Mutating a minibinder against an Acinetobacter baumannii protein

The target is the surface-adhesin protein E-like domain-containing protein of Acinetobacter baumannii.

Target sequence: MKKVLICLSTITVTSNTVAANWGFFLESNGVKQYLDRDSLNIDSKKNTVSYWEKREGKLGTEKGKKVSKYLALNKFYCNDNAYQIIEFHTYDASGLAITNVIQPSSKIRIVPDSISEDMYLAACEDTKK

Starting binder: SKESVERRMMAFQFAFGVAYGGGELPSDEEVRRRARRLGFNEKNVEFALFSYRRTRRWVLRAR

Predicted starting complex, target first:
């Protein structure tokens, strides 16, 4: 009994120490991009898909400060060929917030032949048509 | 399903990373081979290739 319990506890503890928000990883030109798997939400009744996105790296300059991290809650409207930024946040290298917008944008139409169109197609493939 | 959406998003992120990763732009067949080796099903292999072709155009315009 004792040895079986120890082995089970060890496996459980190891699993619990792995990041709970396992997400996609992309790195390009010094920018790492993540998608929070735990926040991915599909509303089949309204045909919307939402998720938190994180970018880290050299993300430009705002208010004279170098942006090192960007977080956004994105929502795609699969019936309307549109998306919305529900909120977004930028931070400098020391973790100090630069911009915090918690008021949803208006719906933004997906521009053809754009990166946002590719994200829309990825998010909405199962729910559109 | 959440898993299906996640796999499509992974296929897009793979394609985007290949196009913007620096270095020589691989052929369509090489992109297919890489996607298959990562375990994408054939539907998502084709989605990755579709995304790669579009993203490649943007990379080439930015030269």
């Amino acid at each position: 009994m004792k040895k079986v319990l120890i082995c089970l506890s060890t496996i459980t503890v190891t699993s619990n120490t792995v990041a709970a928000n396992w997400g996609f990883f992309l790195e390009s030109n010094g920018v790492k991009q993540y998608l929070d798997r735990d926040s991915l939400n599909i509303d089949s009744k309204k045909n919307t898909v939402s998720y938190w996105e994180k970018r880290e790296g050299k993300l430009g300059t705002e208010k004279g400060k170098k942006v090192s991290k960007y977080l956004a809650l994105n929502k795609f409207y699969c019936n309307d060929n549109a998306y919305q930024i529900i909120e977004f946040h930028t931070y400098d290298a020391s973790g100090l917030a630069i911009t915090n917008v918690i008021q949803p944008s208006s719906k933004i139409r997906i521009v053809p032949d754009s990166i946002s169109e590719d994200m829309y197609l990825a998010a909405c493939e199962d729910t559109k048509k | 399903s959440k898993e299906s959406v996640e796999r499509r998003m992974m296929a897009f992120q793979f394609a985007f990373g290949v196009a913007y990763g620096g270095g020589e732009l691989p052929s369509d067949e090489e992109v297919r081979r890489r996607a298959r080796r990562l375990g994408f099903n054939e539907k998502n292999v084709e989605f990755a290739l579709f995304s790669y072709r579009r993203t490649r155009r943007w990379v080439l315009r930015a030269r």

All structures and binding effects here are predicted by computation, not measured in a laboratory.

The first mutant has lysine in place of Glu6 and isoleucine in place of Tyr20, both in binder helix 1. Glu6 forms a salt bridge with target Arg37 and rests against Leu40, while Tyr20 grazes target Ser28. Incorporating the pair is predicted to reduce affinity, so the starting design remains the current lead. The mutant cannot be placed reliably on the target. Lysine may repel Arg37, but the effects of the two mutations cannot be separated.

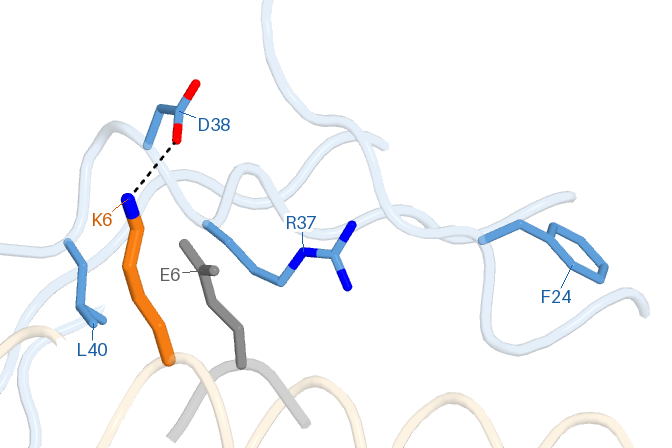
Lysine (orange) in place of binder Glu6 (gray), with target Phe24, Arg37, Asp38 and Leu40 in blue. Only one of the repeated predictions is pictured each time, with dashes for its possible hydrogen bonds; the discussion ignores those that don't recur across predictions.

Next is arginine in place of Trp58, in binder helix 3. The tryptophan lies against target Asp113, Ser114 and Ile115 and hydrogen-bonds to the Asp113 backbone. In the model, this binder far outperforms the current lead and replaces it. Arg58 keeps the hydrogen bond and adds salt bridges to target Asp113 and Asp118, while binder Arg54 lets go of Asp113. A positive charge probably suits this acidic patch better than an aromatic ring.

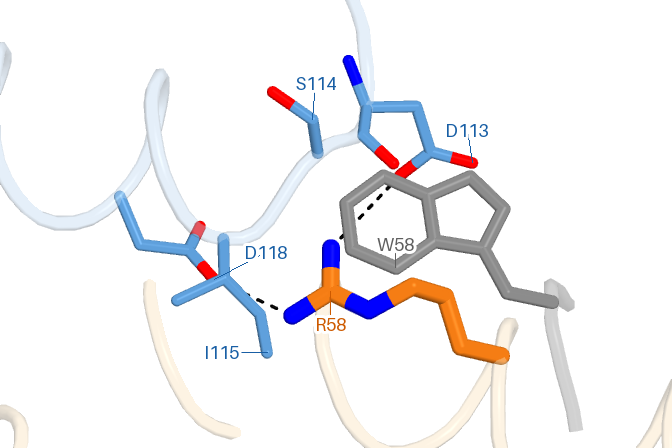
Arginine in place of binder Trp58, with target Asp113, Ser114, Ile115 and Asp118.

Now take threonine in place of Glu6 and proline in place of Phe12. Glu6 pairs with target Arg37, and Phe12, also in helix 1, touches target Leu26, Asp118 and Met119. This mutant roughly keeps its predicted affinity and is not carried forward. The binder shifts, with Thr6 against target Arg37 and Pro12 against Asp118, Met119 and Ala122. Proline usually strains a helix, so the tolerance is surprising. New contacts, including a hydrogen bond from binder Lys2 to the target Asp38 backbone, may compensate.

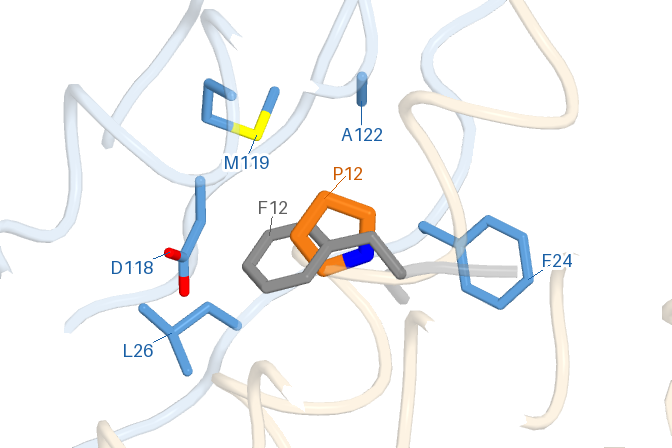
Proline in place of binder Phe12, with target Leu26, Asp118, Met119 and Ala122.

Methionine in place of Arg58 changes the residue that bridges target Asp113 and Asp118. The computed affinity trails that of the current lead by a wide margin, and Arg58 stays. No dependable bound arrangement emerges. Methionine is long and flexible but uncharged, which suggests that reach without charge is insufficient here.

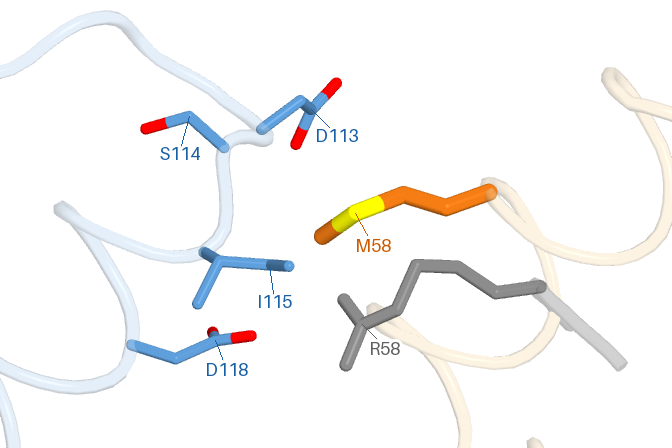
Methionine in place of binder Arg58, with target Asp113, Ser114, Ile115 and Asp118.

The next mutant combines leucine in place of Met9, alanine in place of Gly17 and methionine in place of Thr55. In helix 1, Met9 sits among target Phe24, Leu35, Tyr51, Met119 and Ala123, and Gly17 has no consistent partner. In helix 3, Thr55 brushes target Asp118. Together the mutations are predicted to benefit binding, and this becomes the current lead. The binder repositions, so that Leu9 meets target Leu35, Tyr51, Ala122 and Ala123, Ala17 meets target Leu26, and Met55 meets target Asp118. Better nonpolar packing and alanine's preference for helices may both help, but no single mutation can take the credit.

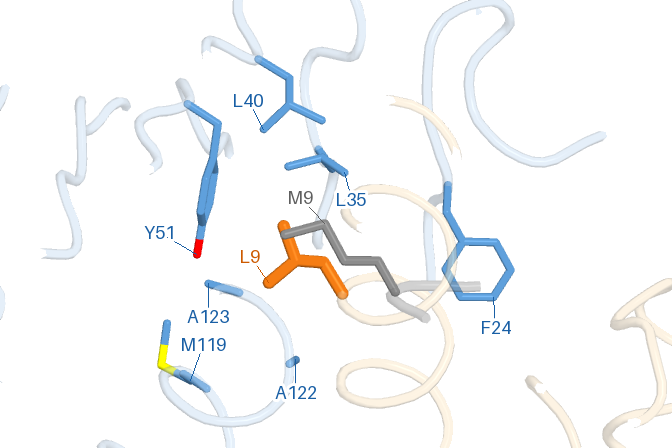
Leucine in place of binder Met9, with target Phe24, Leu35, Tyr51, Met119, Ala122 and Ala123.

Leucine in place of Ala17 enlarges a side chain that touches target Leu26. Incorporating it is expected to leave affinity about the same, so alanine stays. Leu17 also reaches target Glu27, Ser28, Val31 and Gln33, while binder Phe12 loses target Ile115. The added neighbors are mostly polar and may offer leucine little.

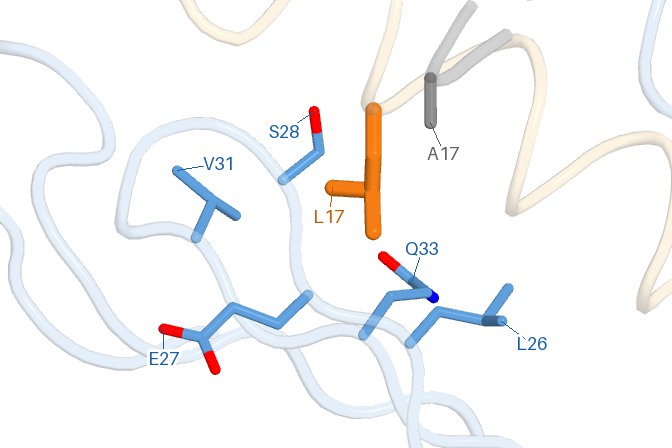
Leucine in place of binder Ala17, with target Leu26, Glu27, Ser28, Val31 and Gln33.

Consider isoleucine in place of Val5 with serine in place of Leu9. Val5 touches target Leu40, Ile42 and Ala123, and Leu9, a helical turn away, occupies the pocket around target Tyr51. In the prediction, this binder badly underperforms the current lead and is dropped. It has no reliable docked position. A small polar serine in a hydrophobic pocket is a plausible cause, though crowding by isoleucine could contribute.

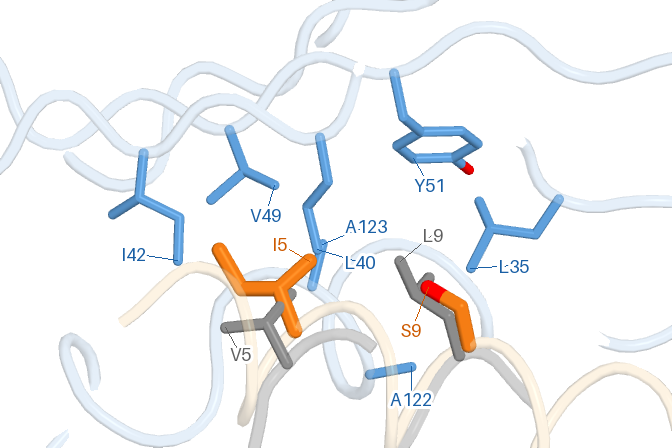
Serine in place of binder Leu9 and isoleucine in place of Val5, overlaid on the earlier design's pose, with target Leu35, Leu40, Ile42, Tyr51 and Ala123.

Aspartate in place of Lys2 reverses a charge at the start of helix 1. Lys2 hydrogen-bonds to the backbone of target Arg37 and Leu40 and leans on Leu40. The mutant loses predicted affinity and is set aside. Asp2 touches target Ile42 instead, and binder Phe12 loses target Ile115. The missing hydrogen bonds probably matter, since a carboxylate cannot donate to backbone carbonyls.

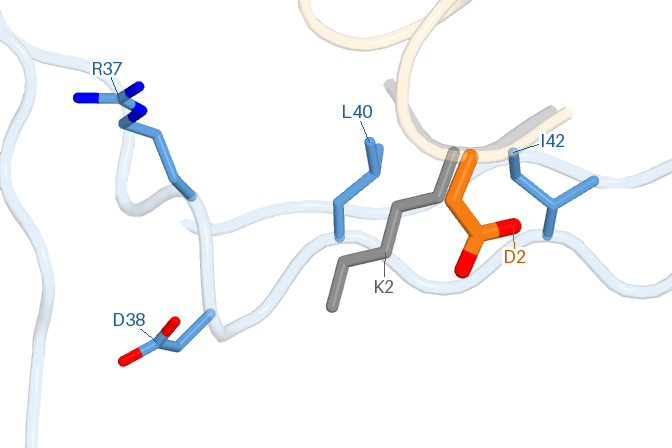
Aspartate in place of binder Lys2, with target Arg37, Asp38, Leu40 and Ile42.

Phenylalanine in place of Lys2 brings a ring to the same target loop, at Arg37 and Leu40. Its modelled affinity falls below that of the current lead, so lysine stays. Phe2 lies against target Leu40 and Ile42 without the hydrogen bonds, and binder Phe12 again loses Ile115. Both replacements point to the value of a donor at position 2.

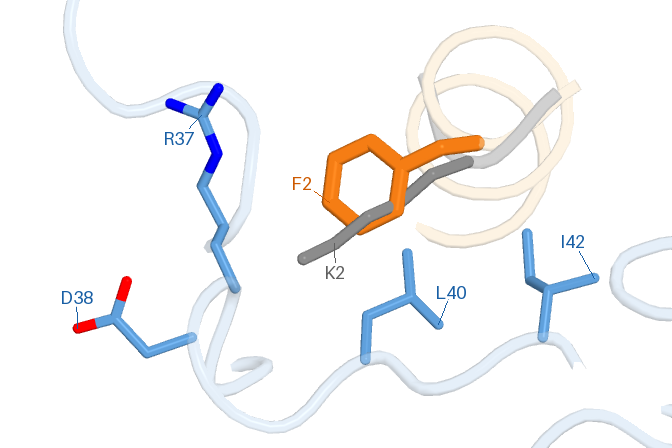
Phenylalanine in place of binder Lys2, with target Arg37, Asp38, Leu40 and Ile42.

Aspartate in place of Ser1 alters the binder's tip, which only skims target Ile42 and Asp126. The mutation is predicted to be neutral for binding and is not kept. Asp1 just grazes Ile42, probably too peripheral a contact to matter.

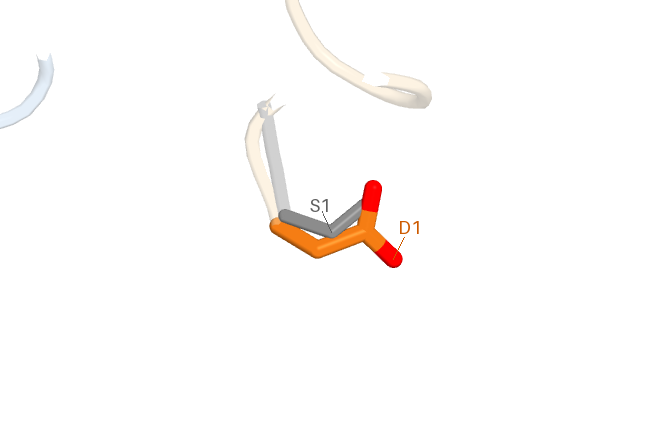
Aspartate in place of binder Ser1, with no target residue near enough to show.

Glycine in place of Arg61 removes a helix 3 side chain that forms a salt bridge with target Asp113. Incorporating it makes little difference to computed affinity, and the current lead stands. Gly61 makes no lasting contact. The bridge may be dispensable because binder Arg58 already engages Asp113.

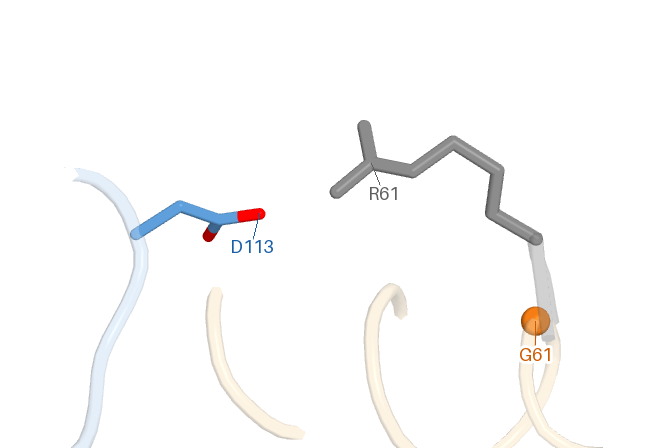
Glycine in place of binder Arg61, with target Asp113.

Arginine in place of Ser4 lengthens a helix 1 residue that scarcely reaches target Asp126. The modelled binder performs like the current lead, so serine stays. Arg4 rests against Asp126 but forms no salt bridge, which may explain why the opposite charges bring no gain.

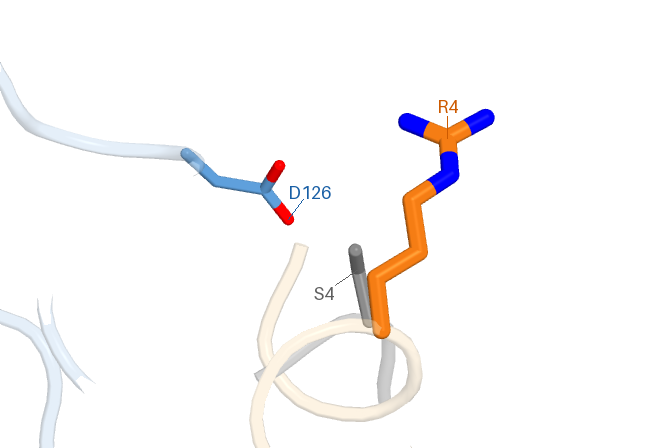
Arginine in place of binder Ser4, with target Asp126.

Another mutant has lysine in place of Phe16 and leucine in place of Ser51. Phe16, in helix 1, touches target Ile115, while Ser51, in helix 3, has no stable partner. The mutant gains predicted affinity and becomes the current lead. Lys16 still touches Ile115, though it sits near the like charge of target Arg55. Leu51 meets target Asp118, binder Met55 reaches Ile115, and the backbone of binder Gly21 hydrogen-bonds to target Asn29. Added packing from helix 3 may outweigh the repulsion, but neither mutation is tested alone.

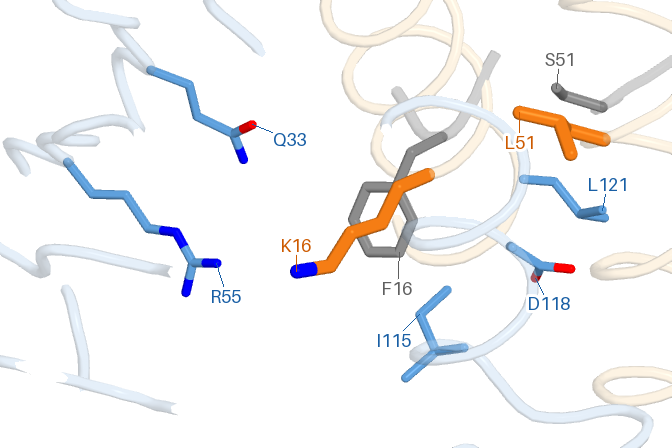
Lysine in place of binder Phe16 and leucine in place of Ser51, with target Arg55, Ile115, Asp118 and Leu121.

Now combine methionine in place of Phe14, methionine in place of Gly21 and proline in place of Arg58. Phe14, in helix 1, touches target Leu26, the loop residue Gly21 bonds to target Asn29, and Arg58 bridges target Asp113 and Asp118. The expected affinity lags far behind that of the current lead, and none is kept. The methionines only brush Leu26 and Asn29, Pro58 has no steady partner, and binder Arg61 also loses Asp113. Lost salt bridges and a helix strained by proline are likely causes, although the methionines may share the blame.

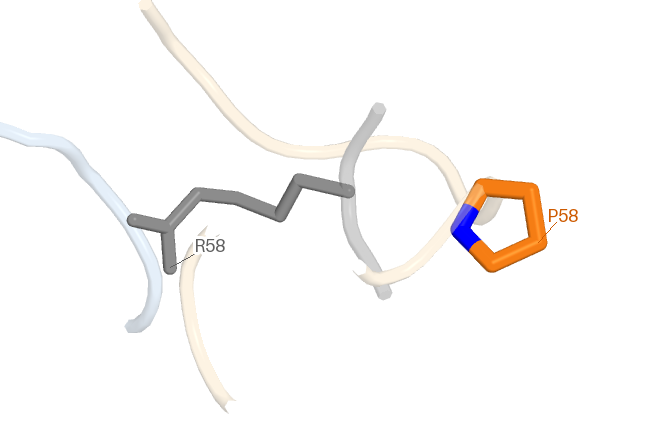
Proline in place of binder Arg58, with the old binder overlaid on the new pose and no target residue near enough to show.

Glutamine in place of Met10 changes a helix 1 residue lying against target Phe24. The mutation is predicted to benefit binding and joins the current lead. Gln10 rests on target Phe25 and hydrogen-bonds to its backbone. Binder Glu6 and Leu9 also reach Phe25, while some contacts go, including the bond from binder Gly21 to target Asn29. The amide probably helps by satisfying an exposed backbone group on this target strand.

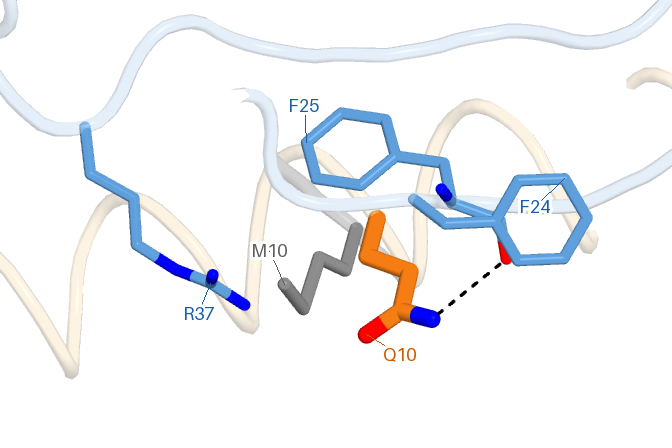
Glutamine in place of binder Met10, with target Phe24, Phe25 and Arg37.

Take lysine in place of Val5, isoleucine in place of Leu9 and threonine in place of Phe50. Val5 touches target Ile42, Leu9 sits among target Phe25, Tyr51, Ala122 and Ala123, and Phe50, in helix 3, covers target Leu121. Incorporating all three is predicted to lower affinity, so the current lead stands. Lys5 gains contacts, including a salt bridge to target Asp126. However, Ile9 touches only target Leu35 and Tyr51, Thr50 loses Leu121, and binder Gln10 loses its hydrogen bond. These losses plausibly outweigh the gains, though no mutation is isolated.

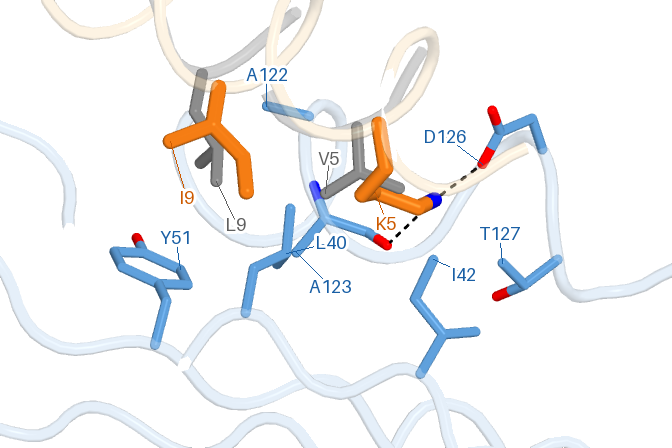
Lysine in place of binder Val5 and isoleucine in place of Leu9, with target Leu40, Ile42, Tyr51, Ala123 and Asp126.

The best design overall is the mutant that introduces Gln10, and it also carries Leu9, Lys16, Ala17, Leu51, Met55 and Arg58. It is predicted to bind far better than the start, with a confidently modelled interface.

Final binder: SKESVERRLQAFQFAKAVAYGGGELPSDEEVRRRARRLGFNEKNVEFALFLYRRMRRRVLRAR

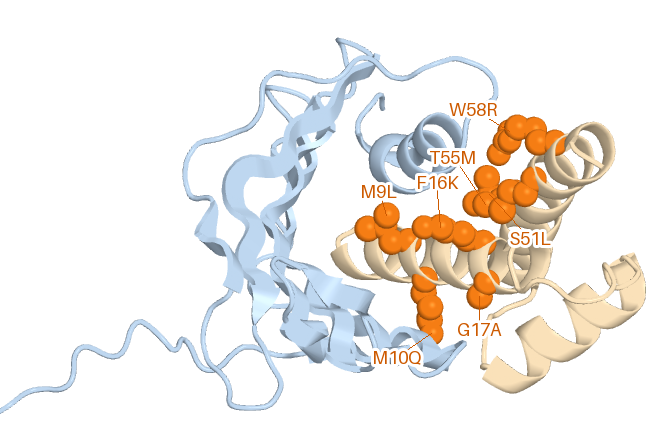
The final complex, with the target pale blue, the binder pale orange and side chains that differ from the start as orange spheres.

The predictions favor a binder that engages this target through helices 1 and 3. The clearest preference is arginine at binder position 58, facing target Asp113 and Asp118, alongside binder Arg54, which pairs with target Glu117 and Asp118. Single mutations also support side chains that hydrogen-bond to the target backbone, namely lysine at position 2 and glutamine at position 10.

Combined mutations suggest, less firmly, nonpolar side chains between these polar anchors: Val5 against target Ile42, Leu9 in the pocket by target Tyr51, and Phe50, Leu51 and Met55 along the target helix bearing Ile115, Asp118 and Leu121. Binder positions 1, 4 and 61 tolerate the changes tried, and extra bulk at 17 brings no predicted gain. The predictions argue against removing the charge at 58 or the donor at 2 and, more tentatively, against a small polar residue at 9 or a positive charge at 6 beside target Arg37.